The starting design is an 89-residue helical minibinder set against a GATA-type domain-containing protein from Streptomycetaceae, possibly just one domain of it.

Target sequence: MEHELRAEYADGFSPEDADAVVKTWHVVREAGTTGMCGRELSPAAATRSADDWGKGGVPICHSCGALYLRESP

Starting binder: SLSEKQLKEVLKILKKIIASKEFKKLSDEEKDAVKVLARTAEKTPNQFNWIHEHKFEGLGVDYDKLKNMSHDDQFKTVMEVVHDFFINQ

Here is the predicted structure of the unmutated complex.
């Protein structure tokens, strides 16, 4: 099972904005658009490596983080 | 963030909790969450440092305070973090 982070944008931004501000990164399974917390995310939203979880400056959903750690070997 | 030495000390605290009589009385969900926390401290220090910053320090418990607590207070603190981060989310 591969995981990645998918963006939830701050109010007033969308995936199409060149300088869109990410409010929260959510953990998704594979190329999924539903965060592990259950939040629906845009298919067009930015993604990044799940390895970025825990690095500074990466605001992550706390529920996604907890569920990811429980699912990881 | 915690140094490698500090992480090893925190891992010792968590392993002592896991070996304790109090741990044996926890629910299966609580036991699993404490074990996940210890695995995180051991295997993925960046993610443990995130938990320390947002959950332990969010309770006002930095490394020095945690290190200097009694075993009973360490147990209570760890269970508060486990409930907030792993169970009640």
């Amino acid at each position: 099972m591969e995981h990645e982070l998918r963006a939830e944008y701050a109010d007033g931004f969308s995936p199409e904005d060149a300088d869109a501000v990410v409010k929260t990164w959510h953990v998704v399974r594979e190329a999924g658009t539903t965060g592990m917390c259950g939040r629906e995310l845009s298919p067009a939203a930015a993604t990044r490596s799940a390895d970025d979880w825990g690095k500074g400056g990466v605001p992550i959903c706390h529920s996604c983080g907890a569920l990811y750690l429980r699912e990881s070997p | 963030s915690l140094s490698e030495k500090q992480l090893k000390e925190v891992l010792k605290i968590l392993k002592k909790i896991i070996a304790s009589k109090e741990f044996k009385k926890l629910s299966d969900e609580e036991k699993d969450a404490v074990k996940v926390l210890a695995r995180t401290a051991e295997k993925t220090p960046n993610q443990f440092n995130w938990i320390h910053e947002h959950k332990f320090e969010g309770l006002g418990v930095d490394y020095d305070k945690l290190k200097n607590m009694s075993h009973d207070d360490q147990f209570k603190t760890v269970m508060e973090v486990v409930h907030d981060f792993f169970i009640n989310q």

All structures and binding effects here are computed predictions, not bench measurements.

Binder helix 3 lays V36 and T40 against target L69, while its D32 forms a salt bridge with target R70 and its R39 hydrogen-bonds to nearby backbone. Helix 4 brings Q47, W50 and K55 to the area around target W53 and H62. From helix 6, F85 and F86 rest on target A66 and L69, and the binder's terminal Q89 reaches target S63.

The first candidate is F to H at position 85, where the phenylalanine touches target W53, H62, A66 and L69. This mutation is predicted to strongly disfavor binding. Histidine keeps only A66, and binder K55 stops packing against target H62. A smaller, more polar ring probably covers this greasy patch poorly.

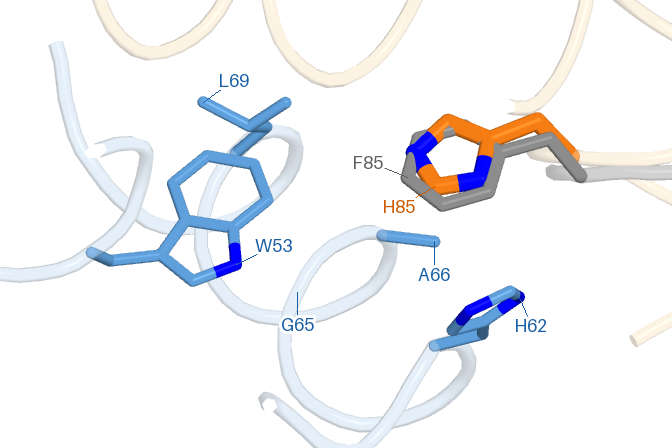
F to H at position 85, old side chain gray and new orange, with target W53, H62, A66 and L69 in blue. Only one of the repeated predictions is pictured each time, with dashes for its possible hydrogen bonds; the text follows the consensus of the predictions, so the two can differ.

Next is V to E at position 36, replacing a valine that sits against target L69 and R70. What this does to modelled binding is weaken it greatly. Glutamate touches R70 without forming a salt bridge and loses L69, suggesting that this spot needs a nonpolar group despite the positive charge nearby.

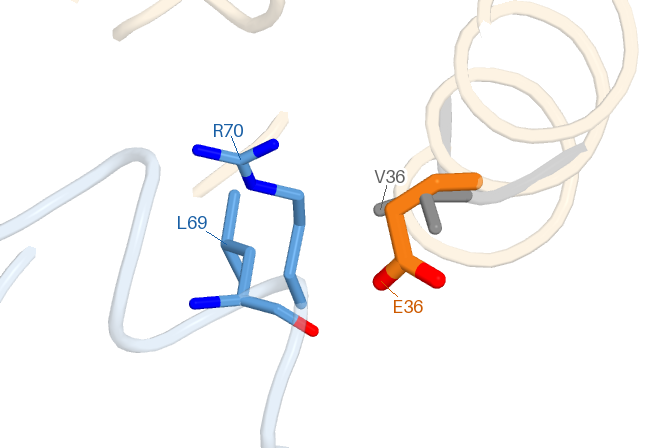
V to E at position 36, beside target L69 and R70.

One candidate combines E to Q at position 29, H to F at position 54 and F to Y at position 85. Binder E29 and H54 only graze target R70 and H62, respectively, while F85 covers the hydrophobic patch. Predicted binding goes far down. No reliable pose emerges; burying tyrosine's hydroxyl could be costly, but the mutations can't be separated.

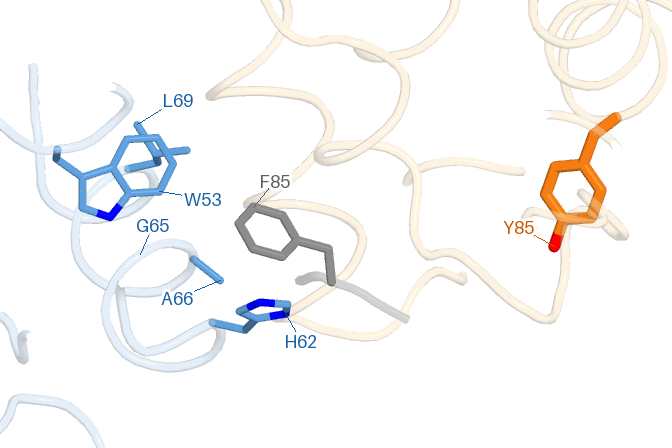
F to Y at position 85, overlaid on the earlier pose, with target W53, H62, A66 and L69.

V to I at position 36 changes the contact with target L69 and R70 by adding a carbon. Following this mutation, the modelled complex is about equally stable. Isoleucine keeps both partners, so its extra bulk seems tolerated without adding much. Valine stays.

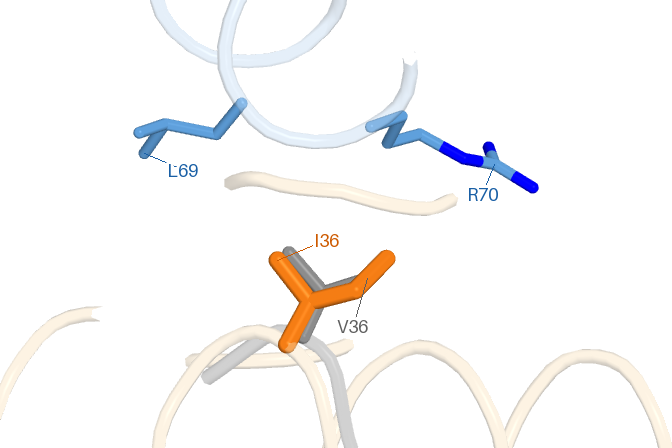
V to I at position 36, beside target L69 and R70.

Now take D to S at position 32, Q to L at position 47 and Q to E at position 89. The originals pair with target R70, lean on target W53 and L69, and hydrogen-bond to target S63, respectively. Versus the running best, this variant is predicted to bind far more weakly. Its placement is uncertain, though losing the salt bridge plausibly contributes.

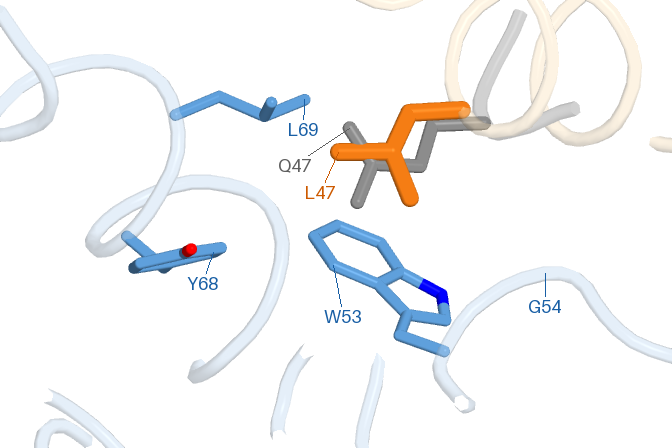
Q to L at position 47, near target W53, Y68 and L69.

Another candidate pairs I to R at position 51 with Q to S at position 89. The isoleucine brushes target W53 and L69, and the glutamine bonds to target S63. Computed association is heavily disfavored relative to the running best. There is no trustworthy pose, but a charge beside hydrophobic residues or a shorter reach toward S63 could hurt.

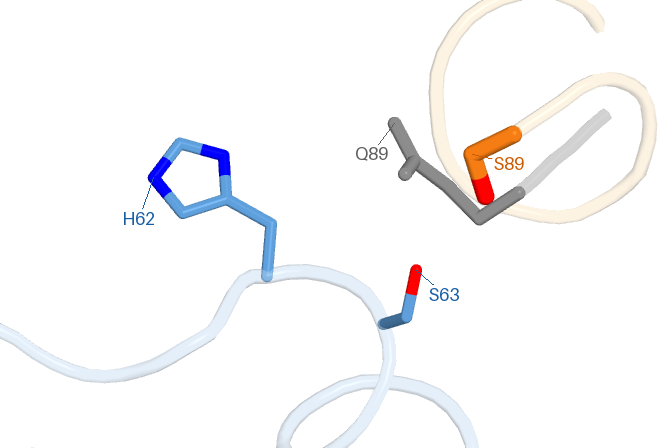
Q to S at position 89, overlaid on the earlier pose, with target H62 and S63.

D to N at position 32 and V to H at position 36 alter the salt bridge to target R70 and the packing against target L69 and R70. Together they strongly disfavor predicted binding. Asparagine has no lasting contact, histidine only skims R70, and packing against target H62 thins too. Both the lost charge and the lost aliphatic surface may matter.

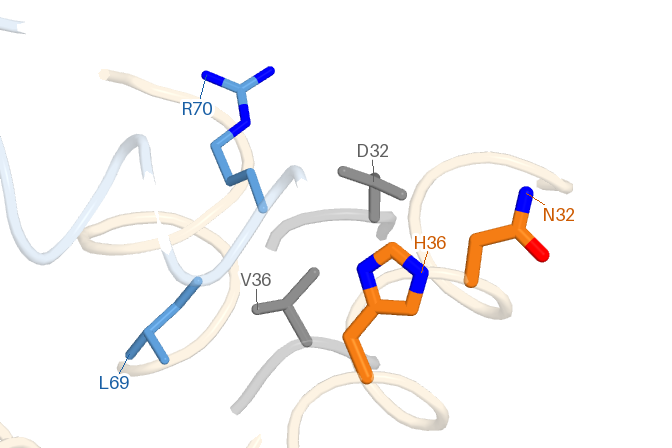
D to N at position 32 and V to H at position 36, with target L69 and R70.

F to K at position 86 replaces a residue that lies across target A66, L69 and R70 and has a backbone hydrogen bond with R70. The expected effect is to weaken binding severely. The model can't place this binder reliably. Lysine probably offers too little nonpolar surface while bringing a like charge close to R70.

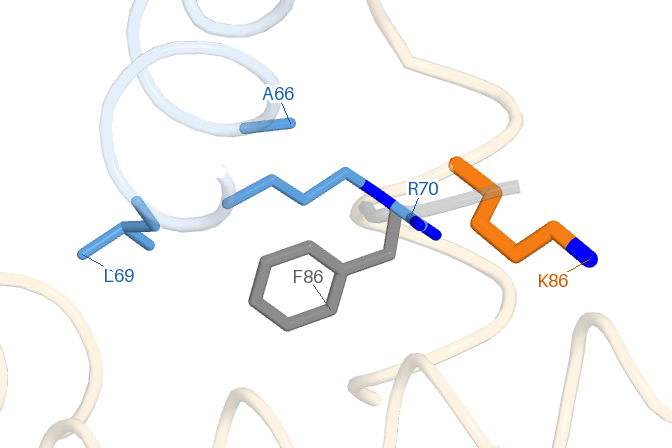
F to K at position 86, with target A66, L69 and R70.

In helix 4, W to L at position 50 comes with I to D at position 51. The tryptophan spans target W53, G54, I60 and H62, while the isoleucine lightly touches target W53 and L69. Computed binding drops steeply, leaving no dependable pose. Leucine likely can't match the indole's coverage, and aspartate suits neither a helix nor a hydrophobic neighborhood.

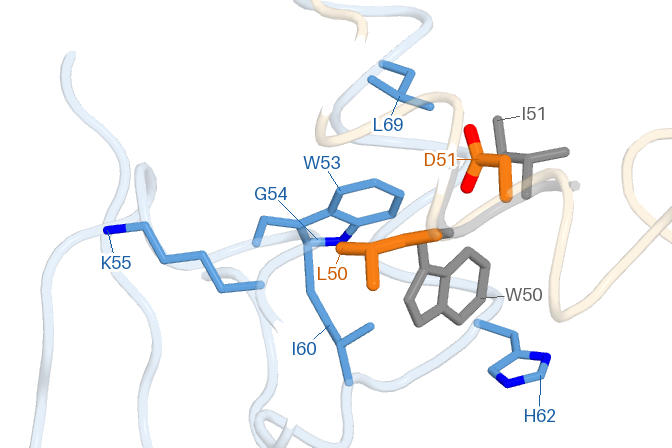
W to L at position 50 and I to D at position 51, overlaid on the earlier pose near target W53, I60, H62 and L69.

F to I at position 85 swaps the ring contacting target W53, H62, A66 and L69 for a branched chain. The predicted complex is less stable, though the loss is smaller than with histidine. Isoleucine likewise keeps only A66, which suggests that hydrophobicity helps but reach matters too.

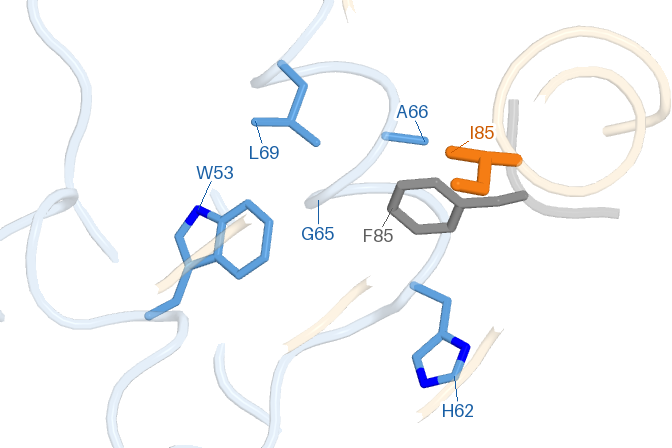
F to I at position 85, with target W53, H62, A66 and L69.

T to K at position 44 changes a loop residue with no consistent target contact. This variant is predicted to bind tighter and replaces the starting design as the running best. Lysine hydrogen-bonds to target Y68 and lies against L69, probably because it spans a gap that threonine can't. Binder R39 and Q47 gain bonds to the target backbone, while some other contacts drop away.

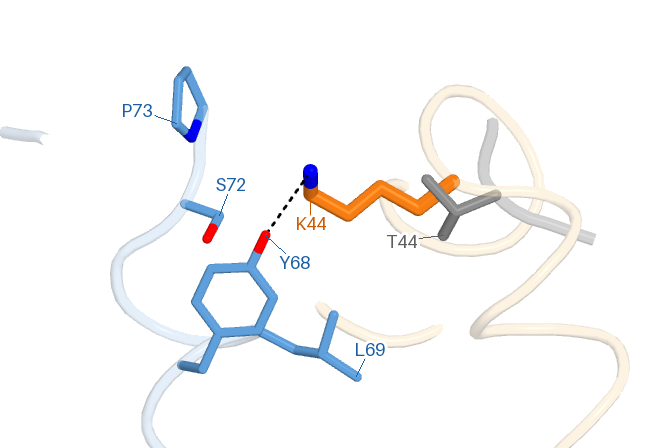
T to K at position 44, with target Y68, L69, S72 and P73.

On that background come Q to L at position 47 and F to H at position 85. The glutamine now bonds to the backbone of target D51 and W53, and the phenylalanine still covers its patch. Modelled association is strongly disfavored, with no settled pose. Histidine was already damaging alone, so leucine's share is unknown, although its side chain can't make those bonds.

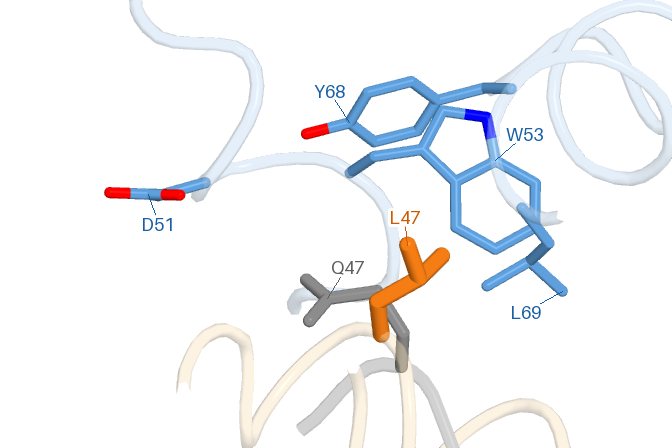
Q to L at position 47, with target D51, W53, Y68 and L69.

A to L at position 33 enlarges a helix 3 residue that has no regular partner on the target. Its influence on predicted binding is roughly neutral, so it isn't kept. Leucine reaches target R70, as does a salt bridge from binder E29, but binder F86 loses target L69. These shifts may cancel.

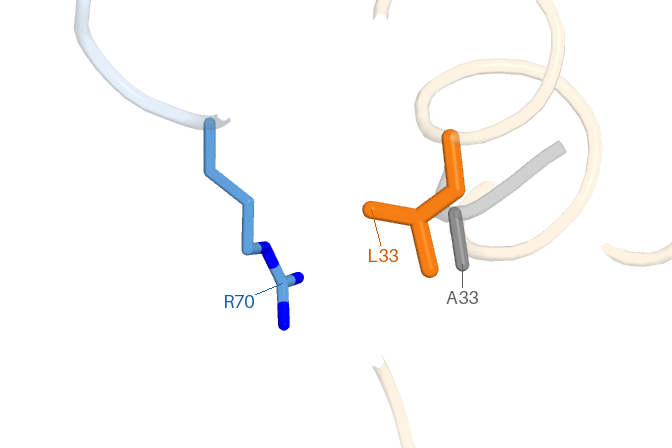
A to L at position 33, beside target R70.

N to S at position 46 accompanies F to W at position 85. The asparagine grazes the target's K55, and the phenylalanine contacts target W53, H62, A66 and L69. The pair strengthens computed binding and joins K44 in the running best. Serine stays peripheral, while tryptophan rests on H62 and A66 and hydrogen-bonds to the H62 backbone. That bond is a plausible contributor, but neither mutation is tested alone.

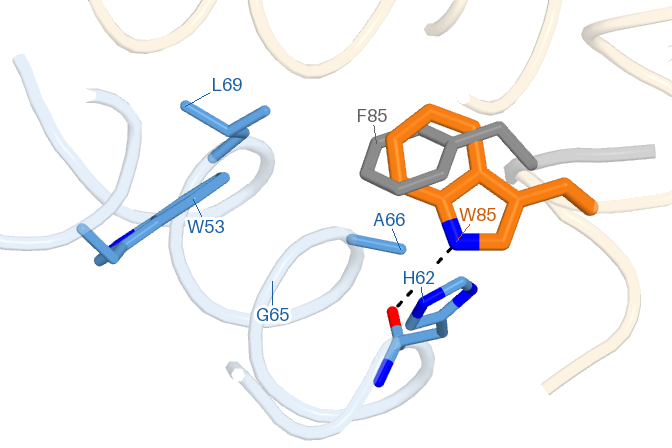
F to W at position 85, with target W53, H62, A66 and L69.

Then comes S to N at position 46 with Q to A at position 47. The serine skims target G54 and K55, and the glutamine now bonds to the backbone of target A50 and W53. Predicted binding falls sharply. Asparagine remains marginal, alanine touches W53 without those bonds, and binder W85 stops packing against target H62. The missing bonds seem the likelier cause, though the reversion may contribute.

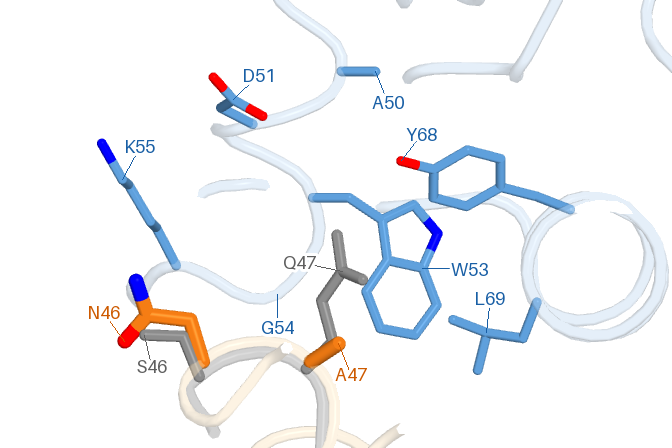
S to N at position 46 and Q to A at position 47, near target A50, W53, G54 and K55.

Consider E to Q at position 29, Q to R at position 47 and F to Y at position 86. The originals graze target R70, bond to target A50 and W53, and cover target A66, L69 and R70, respectively. The modelled complex is about as stable, and the running best stands. Glutamine still grazes R70, arginine keeps the A50 bond, and tyrosine keeps L69 and R70. A new salt bridge from binder K44 to target D51 may offset the backbone bonds that binder R39 loses.

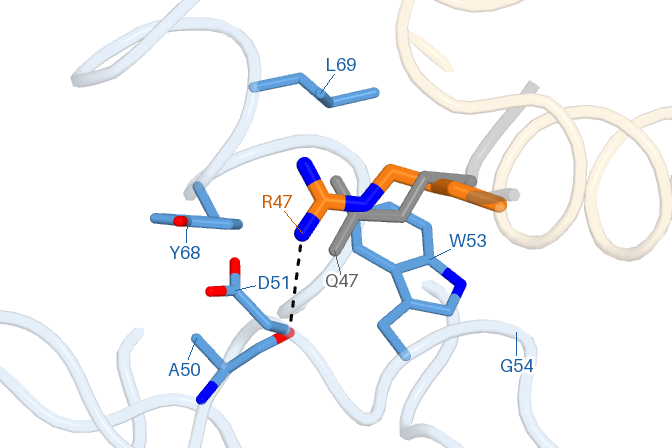
Q to R at position 47, near target A50, D51 and W53.

A further candidate has A to L at position 33, K to Y at position 55 and W to F at position 85. The alanine lacks a steady partner, while the lysine and tryptophan both touch and hydrogen-bond to target H62. This variant is predicted to bind tighter, and all three mutations carry forward. Leucine meets target R70, tyrosine preserves both interactions with H62, and phenylalanine sits on target A66 and L69. Tyrosine's ring may suit H62, given that leucine alone was neutral earlier, but the gain belongs to the combination.

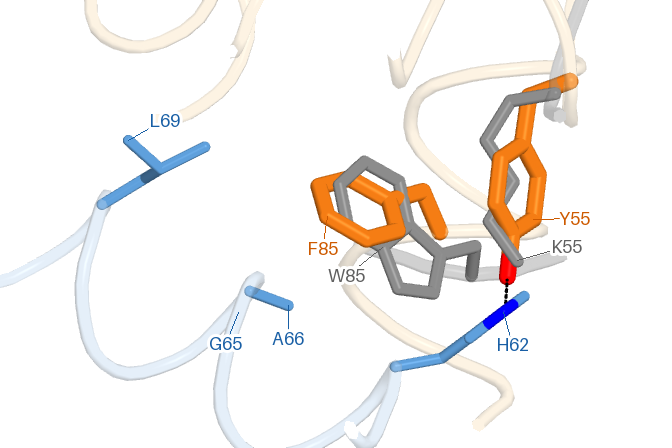
K to Y at position 55 and W to F at position 85, with target H62, A66 and L69.

R to E at position 39 is paired with F to V at position 86. The arginine bonds to the backbone of target L69 and S72, and the phenylalanine touches target A66 and R70. Predicted association is greatly disfavored, and no convincing pose results. Glutamate can't donate hydrogen bonds to backbone carbonyls and valine covers less surface, so either could be responsible.

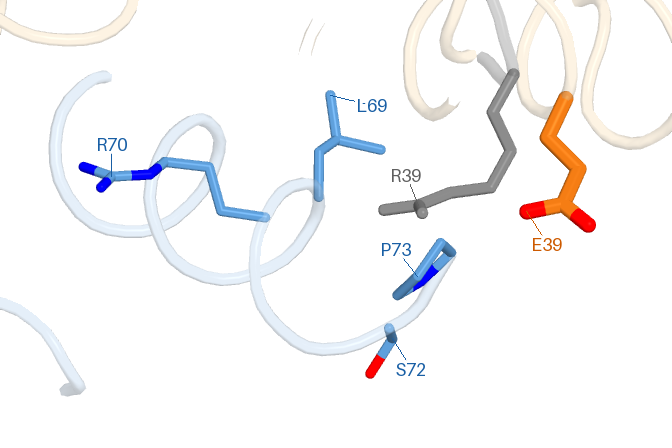
R to E at position 39, with target L69, R70, S72 and P73.

L to A at position 33 and Q to K at position 47 change the leucine against target R70 and the glutamine bonded to target A50 and W53. The computed influence on binding is about neutral, so neither is kept. Alanine loses R70, while lysine retains the backbone bonds and adds packing against target Y68 and L69, perhaps an even trade.

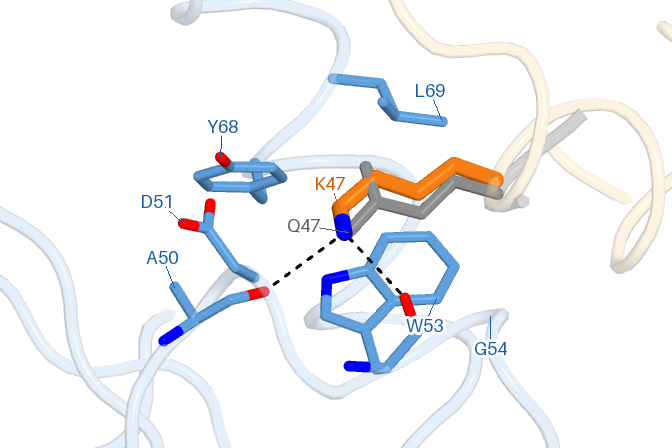
Q to K at position 47, with target A50, W53, Y68 and L69.

The best design overall carries A to L at position 33, T to K at position 44, N to S at position 46 and K to Y at position 55. It is predicted to bind far better than the start, with a confidently modelled interface.

Final binder: SLSEKQLKEVLKILKKIIASKEFKKLSDEEKDLVKVLARTAEKKPSQFNWIHEHYFEGLGVDYDKLKNMSHDDQFKTVMEVVHDFFINQ

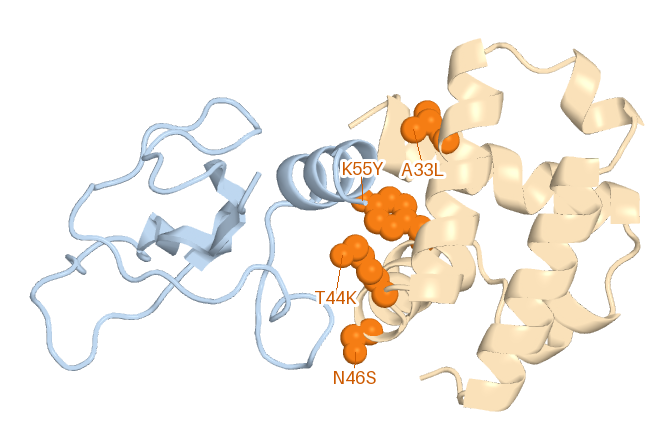
The final complex, target pale blue and binder pale orange, with side chains that differ from the start as orange spheres.

For this target, the predictions favor broad nonpolar coverage of its W53, H62, A66 and L69. On the binder, that means valine or isoleucine at 36, phenylalanine or tryptophan at 85, an aromatic ring at 86 and probably tryptophan at 50. Around that core, they favor long hydrogen-bond donors: arginine at 39, lysine at 44, and glutamine, lysine or arginine at 47. The best design also sets Y55 against target H62, E29 and L33 against target R70, and Q89 against target H62 and S63. Of the retained mutations, only lysine at 44 shows a benefit on its own.

The predictions argue against glutamate at 36, histidine or isoleucine at 85, and lysine at 86. Less certainly, because those mutations come in groups, they also discourage shrinking binder W50, putting a charge at 51, neutralizing D32, or removing the donors at 39 and 47.